Mutating a minibinder against a Halegenticoccus universal stress protein

The target was a universal stress protein from Halegenticoccus.

Target sequence: MDRLLVVVDESDASVRLLREAGEIAGGLGVGVVVFALLDDDAAREELDGLWNHAGTNDSRRPETAEELVQAVAERLGDQVLGSRGVEYLARGEIVGATSPSDRIIEVVESNGCDHVFVPGARRSPTGKALFGDTAQSVLLNFDGYVTVAVDDEA

Starting binder: MKLYPNSLFSEEQAREFLRHLNVFLPVLEKKKEKFTLHFIINKKSGKVLAVAKFEGGTIIVYPFTLKKKKKN

Backbone model:
Amino acid sequence: MDRLLVVVDESDASVRLLREAGEIAGGLGVGVVVFALLDDDAAREELDGLWNHAGTNDSRRPETAEELVQAVAERLGDQVLGSRGVEYLARGEIVGATSPSDRIIEVVESNGCDHVFVPGARRSPTGKALFGDTAQSVLLNFDGYVTVAVDDEA
Amino acid sequence: MKLYPNSLFSEEQAREFLRHLNVFLPVLEKKKEKFTLHFIINKKSGKVLAVAKFEGGTIIVYPFTLKKKKKN
């Protein structure tokens, strides 16, 4: 079974990627893995952004960073994929010693995914597009299809 | 740049790939619309199809071939 995996972060690109993946998954009859992955050093600030972006107002706020990142993945999957009837698995992780791209590729391979969607390209103030290290590493090292969202500078 | 041991790209192919992206991306950015880039890569032949899909529905395609394999 081939699944799609979407890496989500605090950007609007994550919603666009989930929407595109949901359309493809629905057409193919396959599931989506929604993967929220944050590195340890930036986890709290980025999690607050993700929580607010997910748009949930009346749910209990998770107590730990690990619970929060999992809850964000669940909320985004529910809002974007659940409304379309697309089956999904939400997974939130805080990565410590491993690089984010190493972990993304491990999760993609262990879940049998052949298409990964990553945020992480954006334009600099001078207009040049910049691939982040994570997106570039996934693009060069994953043996499968890759989709990258390109947004204005955050 | 880091290549994993099981990557099908050589270092030269990876650098060539990134050079093509540096040519293609500025063209796309002139539209001032958000877009996604989809990559379809035949690692045996080195053929790559980069497809940009814009929010307004425009699709721009950039095919290229990585040339490093020659009989090697």

All structures and binding effects here were model predictions, and experiments might show otherwise.

1. The Leu18→Trp/Leu21→Phe variant's predicted affinity sank below that of the starting design, our first running best. Trp18 reached beyond target Gln136 to Phe131 and Leu139, while Phe21 kept the leucine's contact with target Phe131. But binder Phe17 lost target Leu139, and binder Phe35 lost its backbone hydrogen bond to target Val150. Perhaps the larger rings in the helix displaced other contacts.

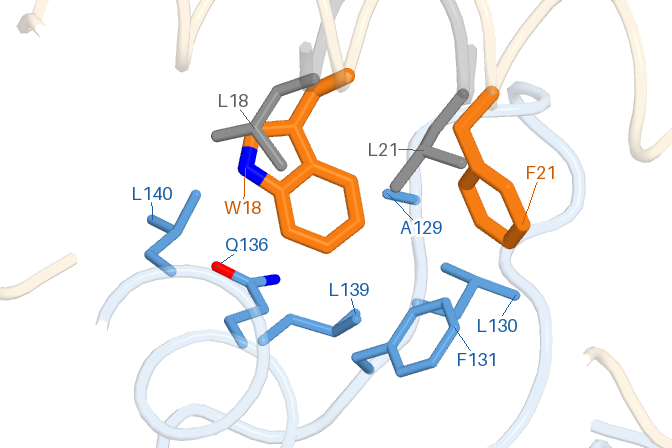
Leu18→Trp/Leu21→Phe near target Phe131, Gln136 and Leu139, with old side chains gray, new ones orange and target residues blue. Here and below, any dashes link polar atoms that lie close in one sampled model; the description keeps to bonds found in a majority of the models.

2. Under Leu3→Tyr, the predicted interface became far weaker. Leu3, in the binder's opening loop, had rested against target Leu140; with tyrosine, the binder could not be placed reliably. A larger, polar-tipped ring may have suited that greasy spot poorly.

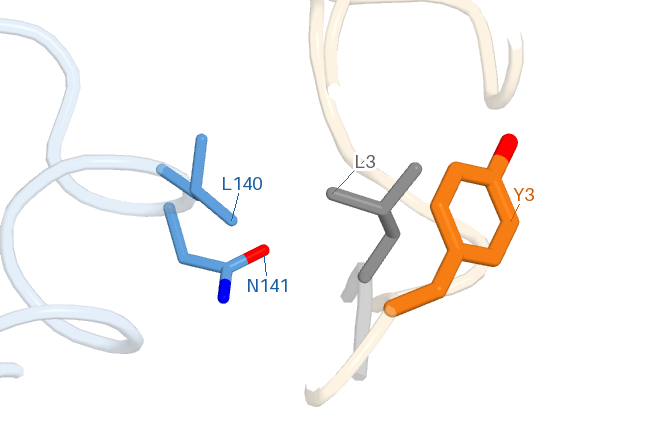
Leu3→Tyr laid onto the earlier design's pose, beside target Leu140 and Asn141.

3. With Leu8→Pro/Lys32→Gly, the binder was predicted to bind more tightly, and became the running best. Leu8 had only grazed target Asp143, whereas Pro8 settled against target Asn141 and Phe142, and binder Leu18 gained target Leu140. Proline may have steadied the loop. Position 32 made no lasting contact either way, but the mutations were never tested separately.

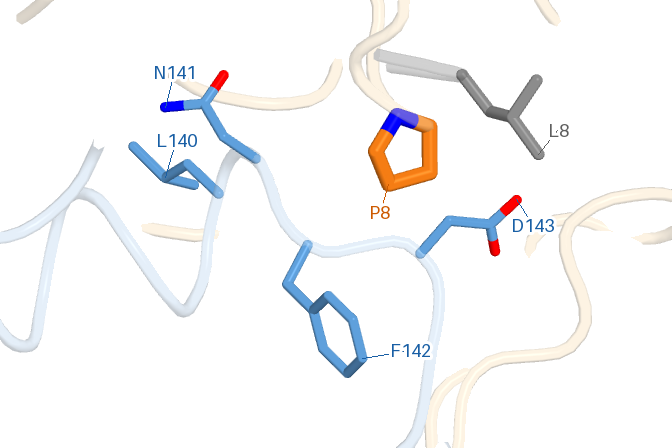
Leu8→Pro beside target Asn141, Phe142 and Asp143.

4. For predicted binding, Leu18→Ile/Leu21→Pro was severely detrimental. These helix leucines had covered target Gln136, Leu140 and Phe131, and no dependable complex emerged without them. Proline breaks helical hydrogen bonding and isoleucine branches close to the backbone, so either could have disturbed the helix.

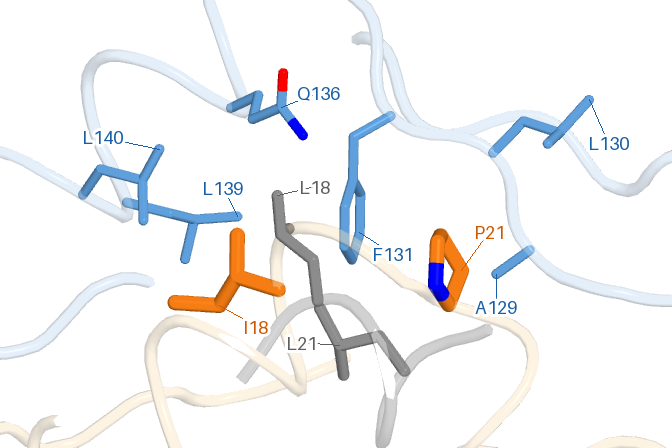
Leu18→Ile/Leu21→Pro near target Phe131, Gln136 and Leu140.

5. With Lys34→Pro/Thr36→Ile, predicted binding went up, and both mutations were carried forward. Pro34 still touched target Arg16 but lost target Asp151, and no longer set a positive charge beside the arginine. On the binder's first strand, Ile36 gave up threonine's hydrogen bond to target Glu20 and lay against target Arg16, Glu20 and Ala149. Binder Lys53 gained a salt bridge to target Glu23. Less repulsion, better packing or both could have helped.

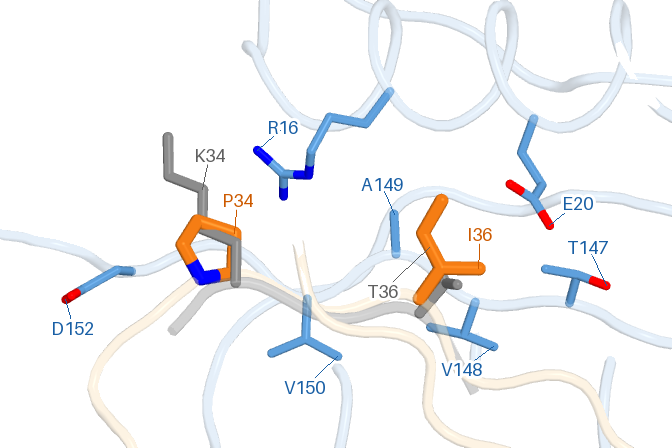
Lys34→Pro/Thr36→Ile near target Arg16, Glu20 and Ala149.

6. The Phe9→Gly/Leu37→Ser variant's computed affinity fell far below the running best, and its placement was uncertain. Loop residue Phe9 had covered target Leu140, while strand residue Leu37 had touched target Phe131 and paired its backbone with target Val148. Removing two hydrophobic side chains at once probably stripped away too much packing.

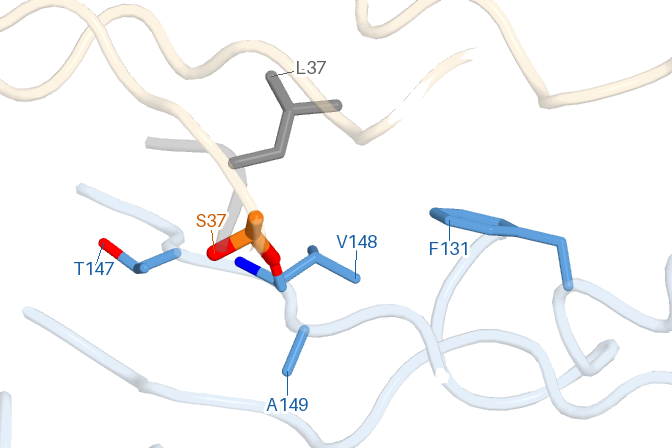
Leu37→Ser near target Phe131 and Val148.

7. Under Leu3→Gly/Ile36→Tyr, the modelled interface became much weaker. Tyr36 kept target Glu20 and Ala149, reached Leu17 and hydrogen-bonded to the backbone of Arg16. Gly3, however, let go of target Leu140, as did binder Met1, and binder Lys2 and Tyr4 each lost a hydrogen bond. That suggested a loosened opening loop, though Tyr36 could have shared the blame.

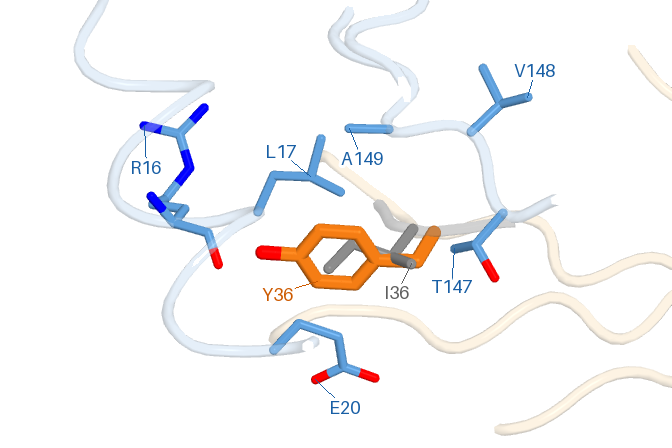
Ile36→Tyr near target Arg16, Leu17, Glu20 and Ala149.

8. With Phe9→Leu/Pro26→Lys, the binder was predicted to bind about like the running best, which stayed in place. Leu9 still covered target Leu140, and neither residue at helix position 26 held the target. Although binder Leu37 and Phe39 lost target Phe131, position 9 apparently did not require an aromatic ring.

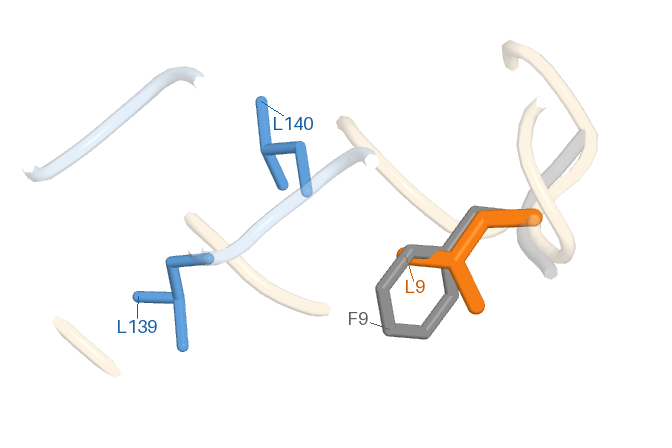
Phe9→Leu beside target Leu139 and Leu140.

9. For predicted binding, Leu3→Tyr, now on the updated running best, was detrimental. Tyr3 found no stable contact to replace leucine's hold on target Leu140. Binder Lys2 lost its hydrogen bond to target Asn141, and binder Tyr4 lost those to target Asp102, so the damage seemed to spread along the loop.

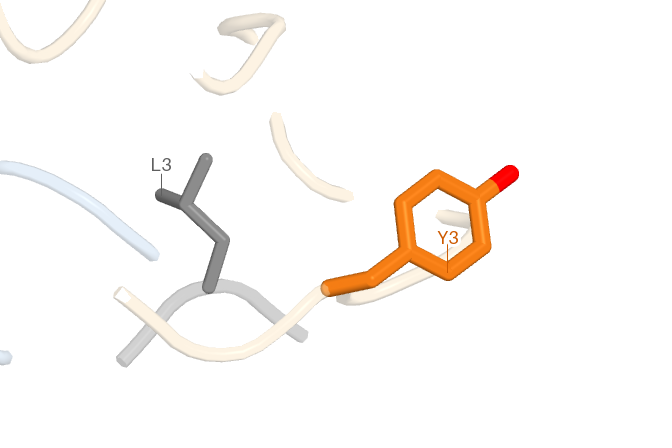
Leu3→Tyr with the old binder laid onto the new pose, and no target residue near enough to draw.

10. With Leu21→Gln, predicted binding went down sharply, leaving no trustworthy pose. Leu21 had sat against target Leu130 and Phe131. Glutamine is similar in size but polar, and this hydrophobic patch probably offered its amide little to bond with.

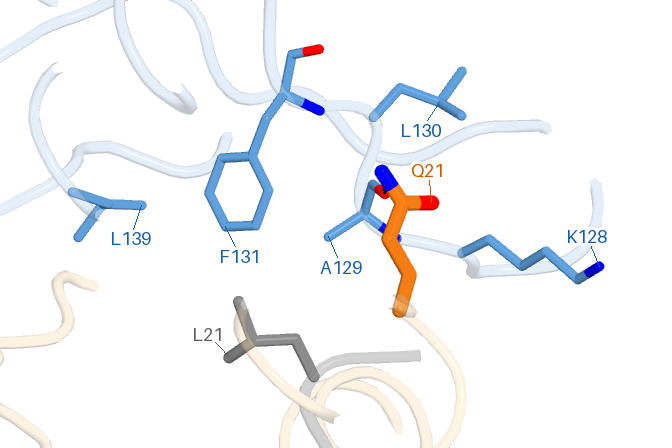
Leu21→Gln near target Leu130 and Phe131.

11. The Lys43→Phe variant's predicted affinity rose above the running best, which it replaced. Loop residue Lys43 had formed a salt bridge with target Asp143, whereas Phe43 merely brushed target Phe142 and Asp143. The contacts did not explain the gain, though the salt bridge appeared dispensable.

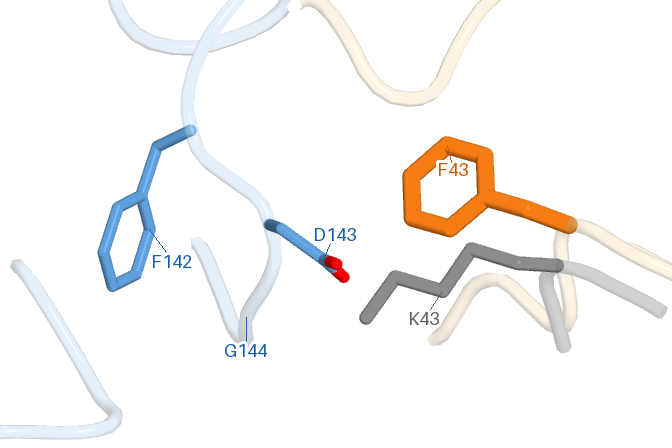
Lys43→Phe beside target Phe142 and Asp143.

12. Under Leu3→Tyr, with Phe43 now present, the predicted interface became weaker. Tyr3 again left target Leu140, and hydrogen bonds from binder Lys2 to target Asn141 and from binder Tyr4 to the target's Asp102 backbone disappeared. Binder Phe17 picked up target Leu140, apparently without making up the loss.

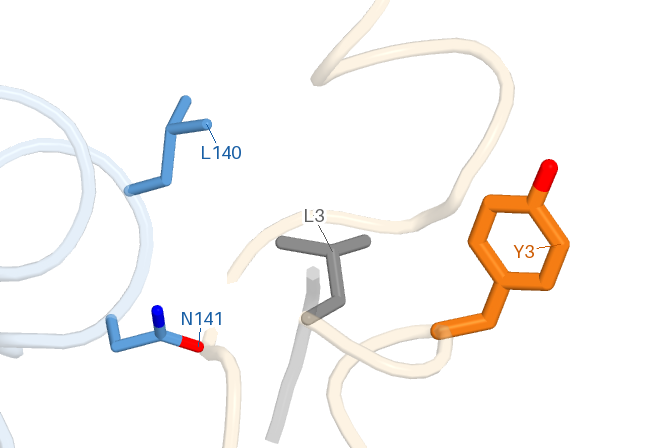
Leu3→Tyr near target Leu140 and Asn141.

13. With Phe17→Leu, the binder was expected to bind much like the running best, and the mutation was not kept. Leucine preserved the helix's contact with target Leu139, although binder Leu37 lost target Phe131. As at position 9, a smaller hydrophobic side chain seemed sufficient.

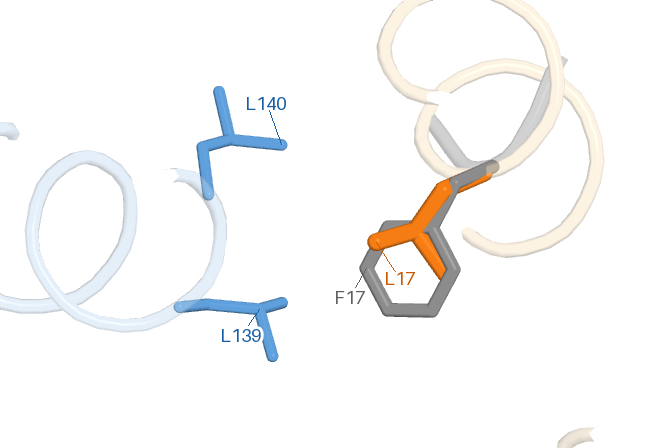
Phe17→Leu beside target Leu139 and Leu140.

14. For computed binding, Leu3→Tyr/Lys47→Arg was detrimental. Position 47, on the second strand, stayed clear of the target with either residue. Tyr3 traded target Leu140 for a glancing touch on Asn141, and binder Tyr4 lost hydrogen bonds to target Ser101 and the Asp102 backbone. Given the earlier candidates, tyrosine was the likelier cause.

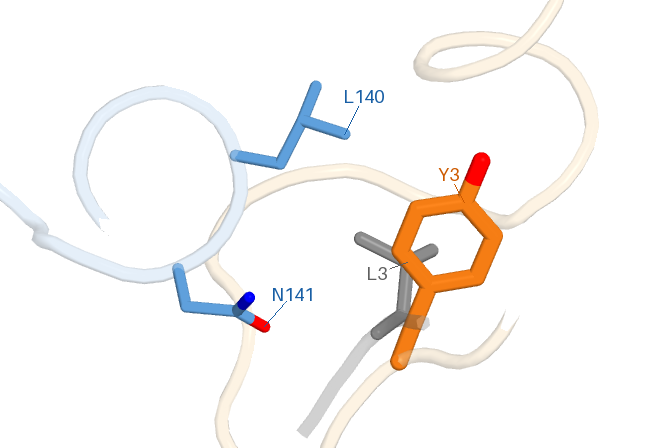
Leu3→Tyr beside target Leu140 and Asn141.

15. With Asn22→Arg, predicted binding dropped steeply, and the binder had no reliable placement. Helix residue Asn22 had lain against target Leu130. A long, charged side chain may have been hard to accommodate beside that hydrophobic residue.

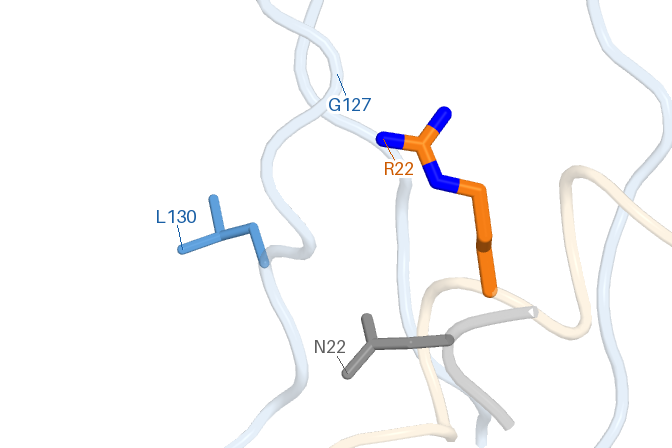
Asn22→Arg near target Gly127 and Leu130.

16. The Leu3→Tyr/Phe35→Ala variant's predicted affinity sank far below the running best. Ala35 kept the strand's backbone pairing with target Val150 and gained a backbone hydrogen bond to target Arg16, but lost the ring's packing on Val150. Tyr3 exchanged target Leu140 for slight contact with Asn141, and binder Leu21 and Leu25 lost target Leu130. The drop exceeded that of candidate 12, suggesting that the Phe35 ring mattered too.

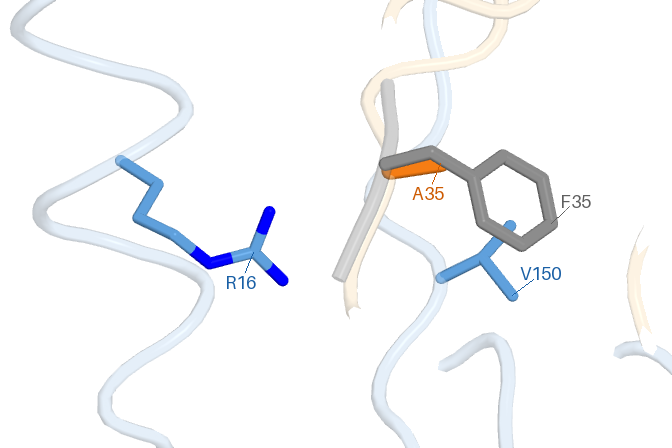
Phe35→Ala beside target Arg16 and Val150.

17. Under Leu3→Tyr/Asn22→Arg, the modelled interface became far weaker. Leu3 and Asn22 had touched target Leu140 and Leu130, respectively, and the variant had no credible pose. Each mutation had already lowered predicted binding alone, and neither rescued the other.

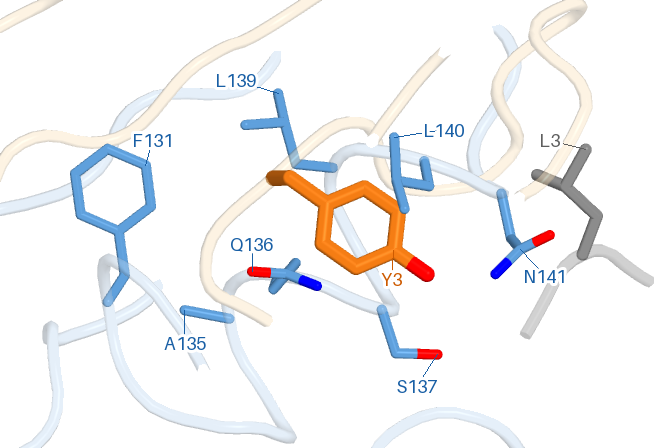
Leu3→Tyr with the variant laid onto the earlier design's pose, near target Leu139, Leu140 and Asn141.

18. With Pro5→Lys, the binder was predicted to bind about as well as the running best, which was retained. Neither residue at this loop position engaged the target steadily. Binder Lys2 gained a salt bridge to target Asp102 while binder Pro34 lost target Asp152, with no clear net effect.

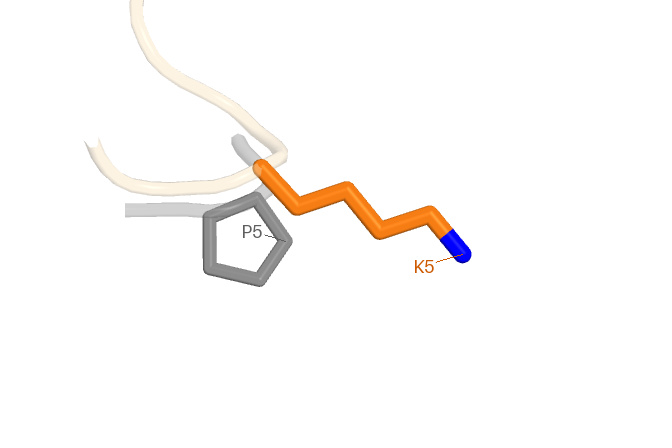
Pro5→Lys, with no target residue close enough to draw.

The overall best was candidate 11, carrying Leu8→Pro/Lys32→Gly/Lys34→Pro/Thr36→Ile/Lys43→Phe. It was predicted to bind far better than the starting design, with a confidently modelled interface.

Final binder: MKLYPNSPFSEEQAREFLRHLNVFLPVLEKKGEPFILHFIINFKSGKVLAVAKFEGGTIIVYPFTLKKKKKN

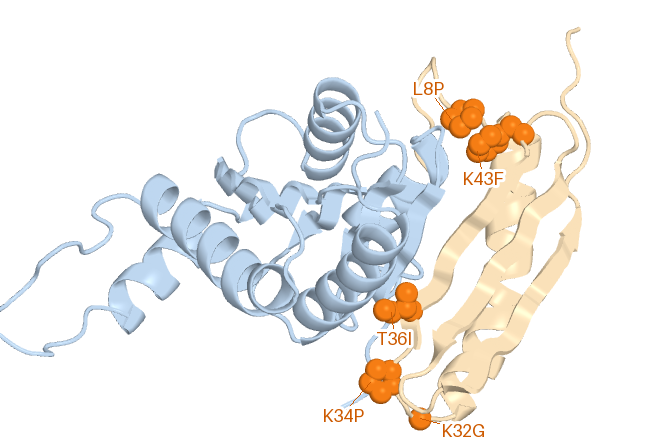
The whole final complex, with the target pale blue, the binder pale orange and side chains that differ from the start as orange spheres.

So what did this target want? The predictions favored hydrophobic cover for target Leu130, Phe131, Leu139 and Leu140, supplied by binder Leu3, Leu18, Leu21 and Leu25, with phenylalanine or leucine at 9 and 17. Leu3 also seemed to hold the opening loop where binder Lys2 and Tyr4 could hydrogen-bond to target Asn141 and Asp102.

They also favored a binder strand whose Phe35, Leu37 and Phe39 paired with target Val150, Val148 and Val146 while adding hydrophobic packing, and whose His38 hydrogen-bonded to target Glu20 and Thr147. Uncharged Pro34 and Ile36 together suited the surface around target Arg16. Pro8, paired with Gly32, was preferred, as was Phe43 over lysine.

In the binder, the predictions argued against tyrosine at 3, glutamine at 21 and arginine at 22. Less certainly, since these came in pairs, they disfavored bulky rings at 18 and 21, proline at 21, and shrinking the hydrophobic side chains at 3, 9, 35 or 37 to glycine, alanine or serine.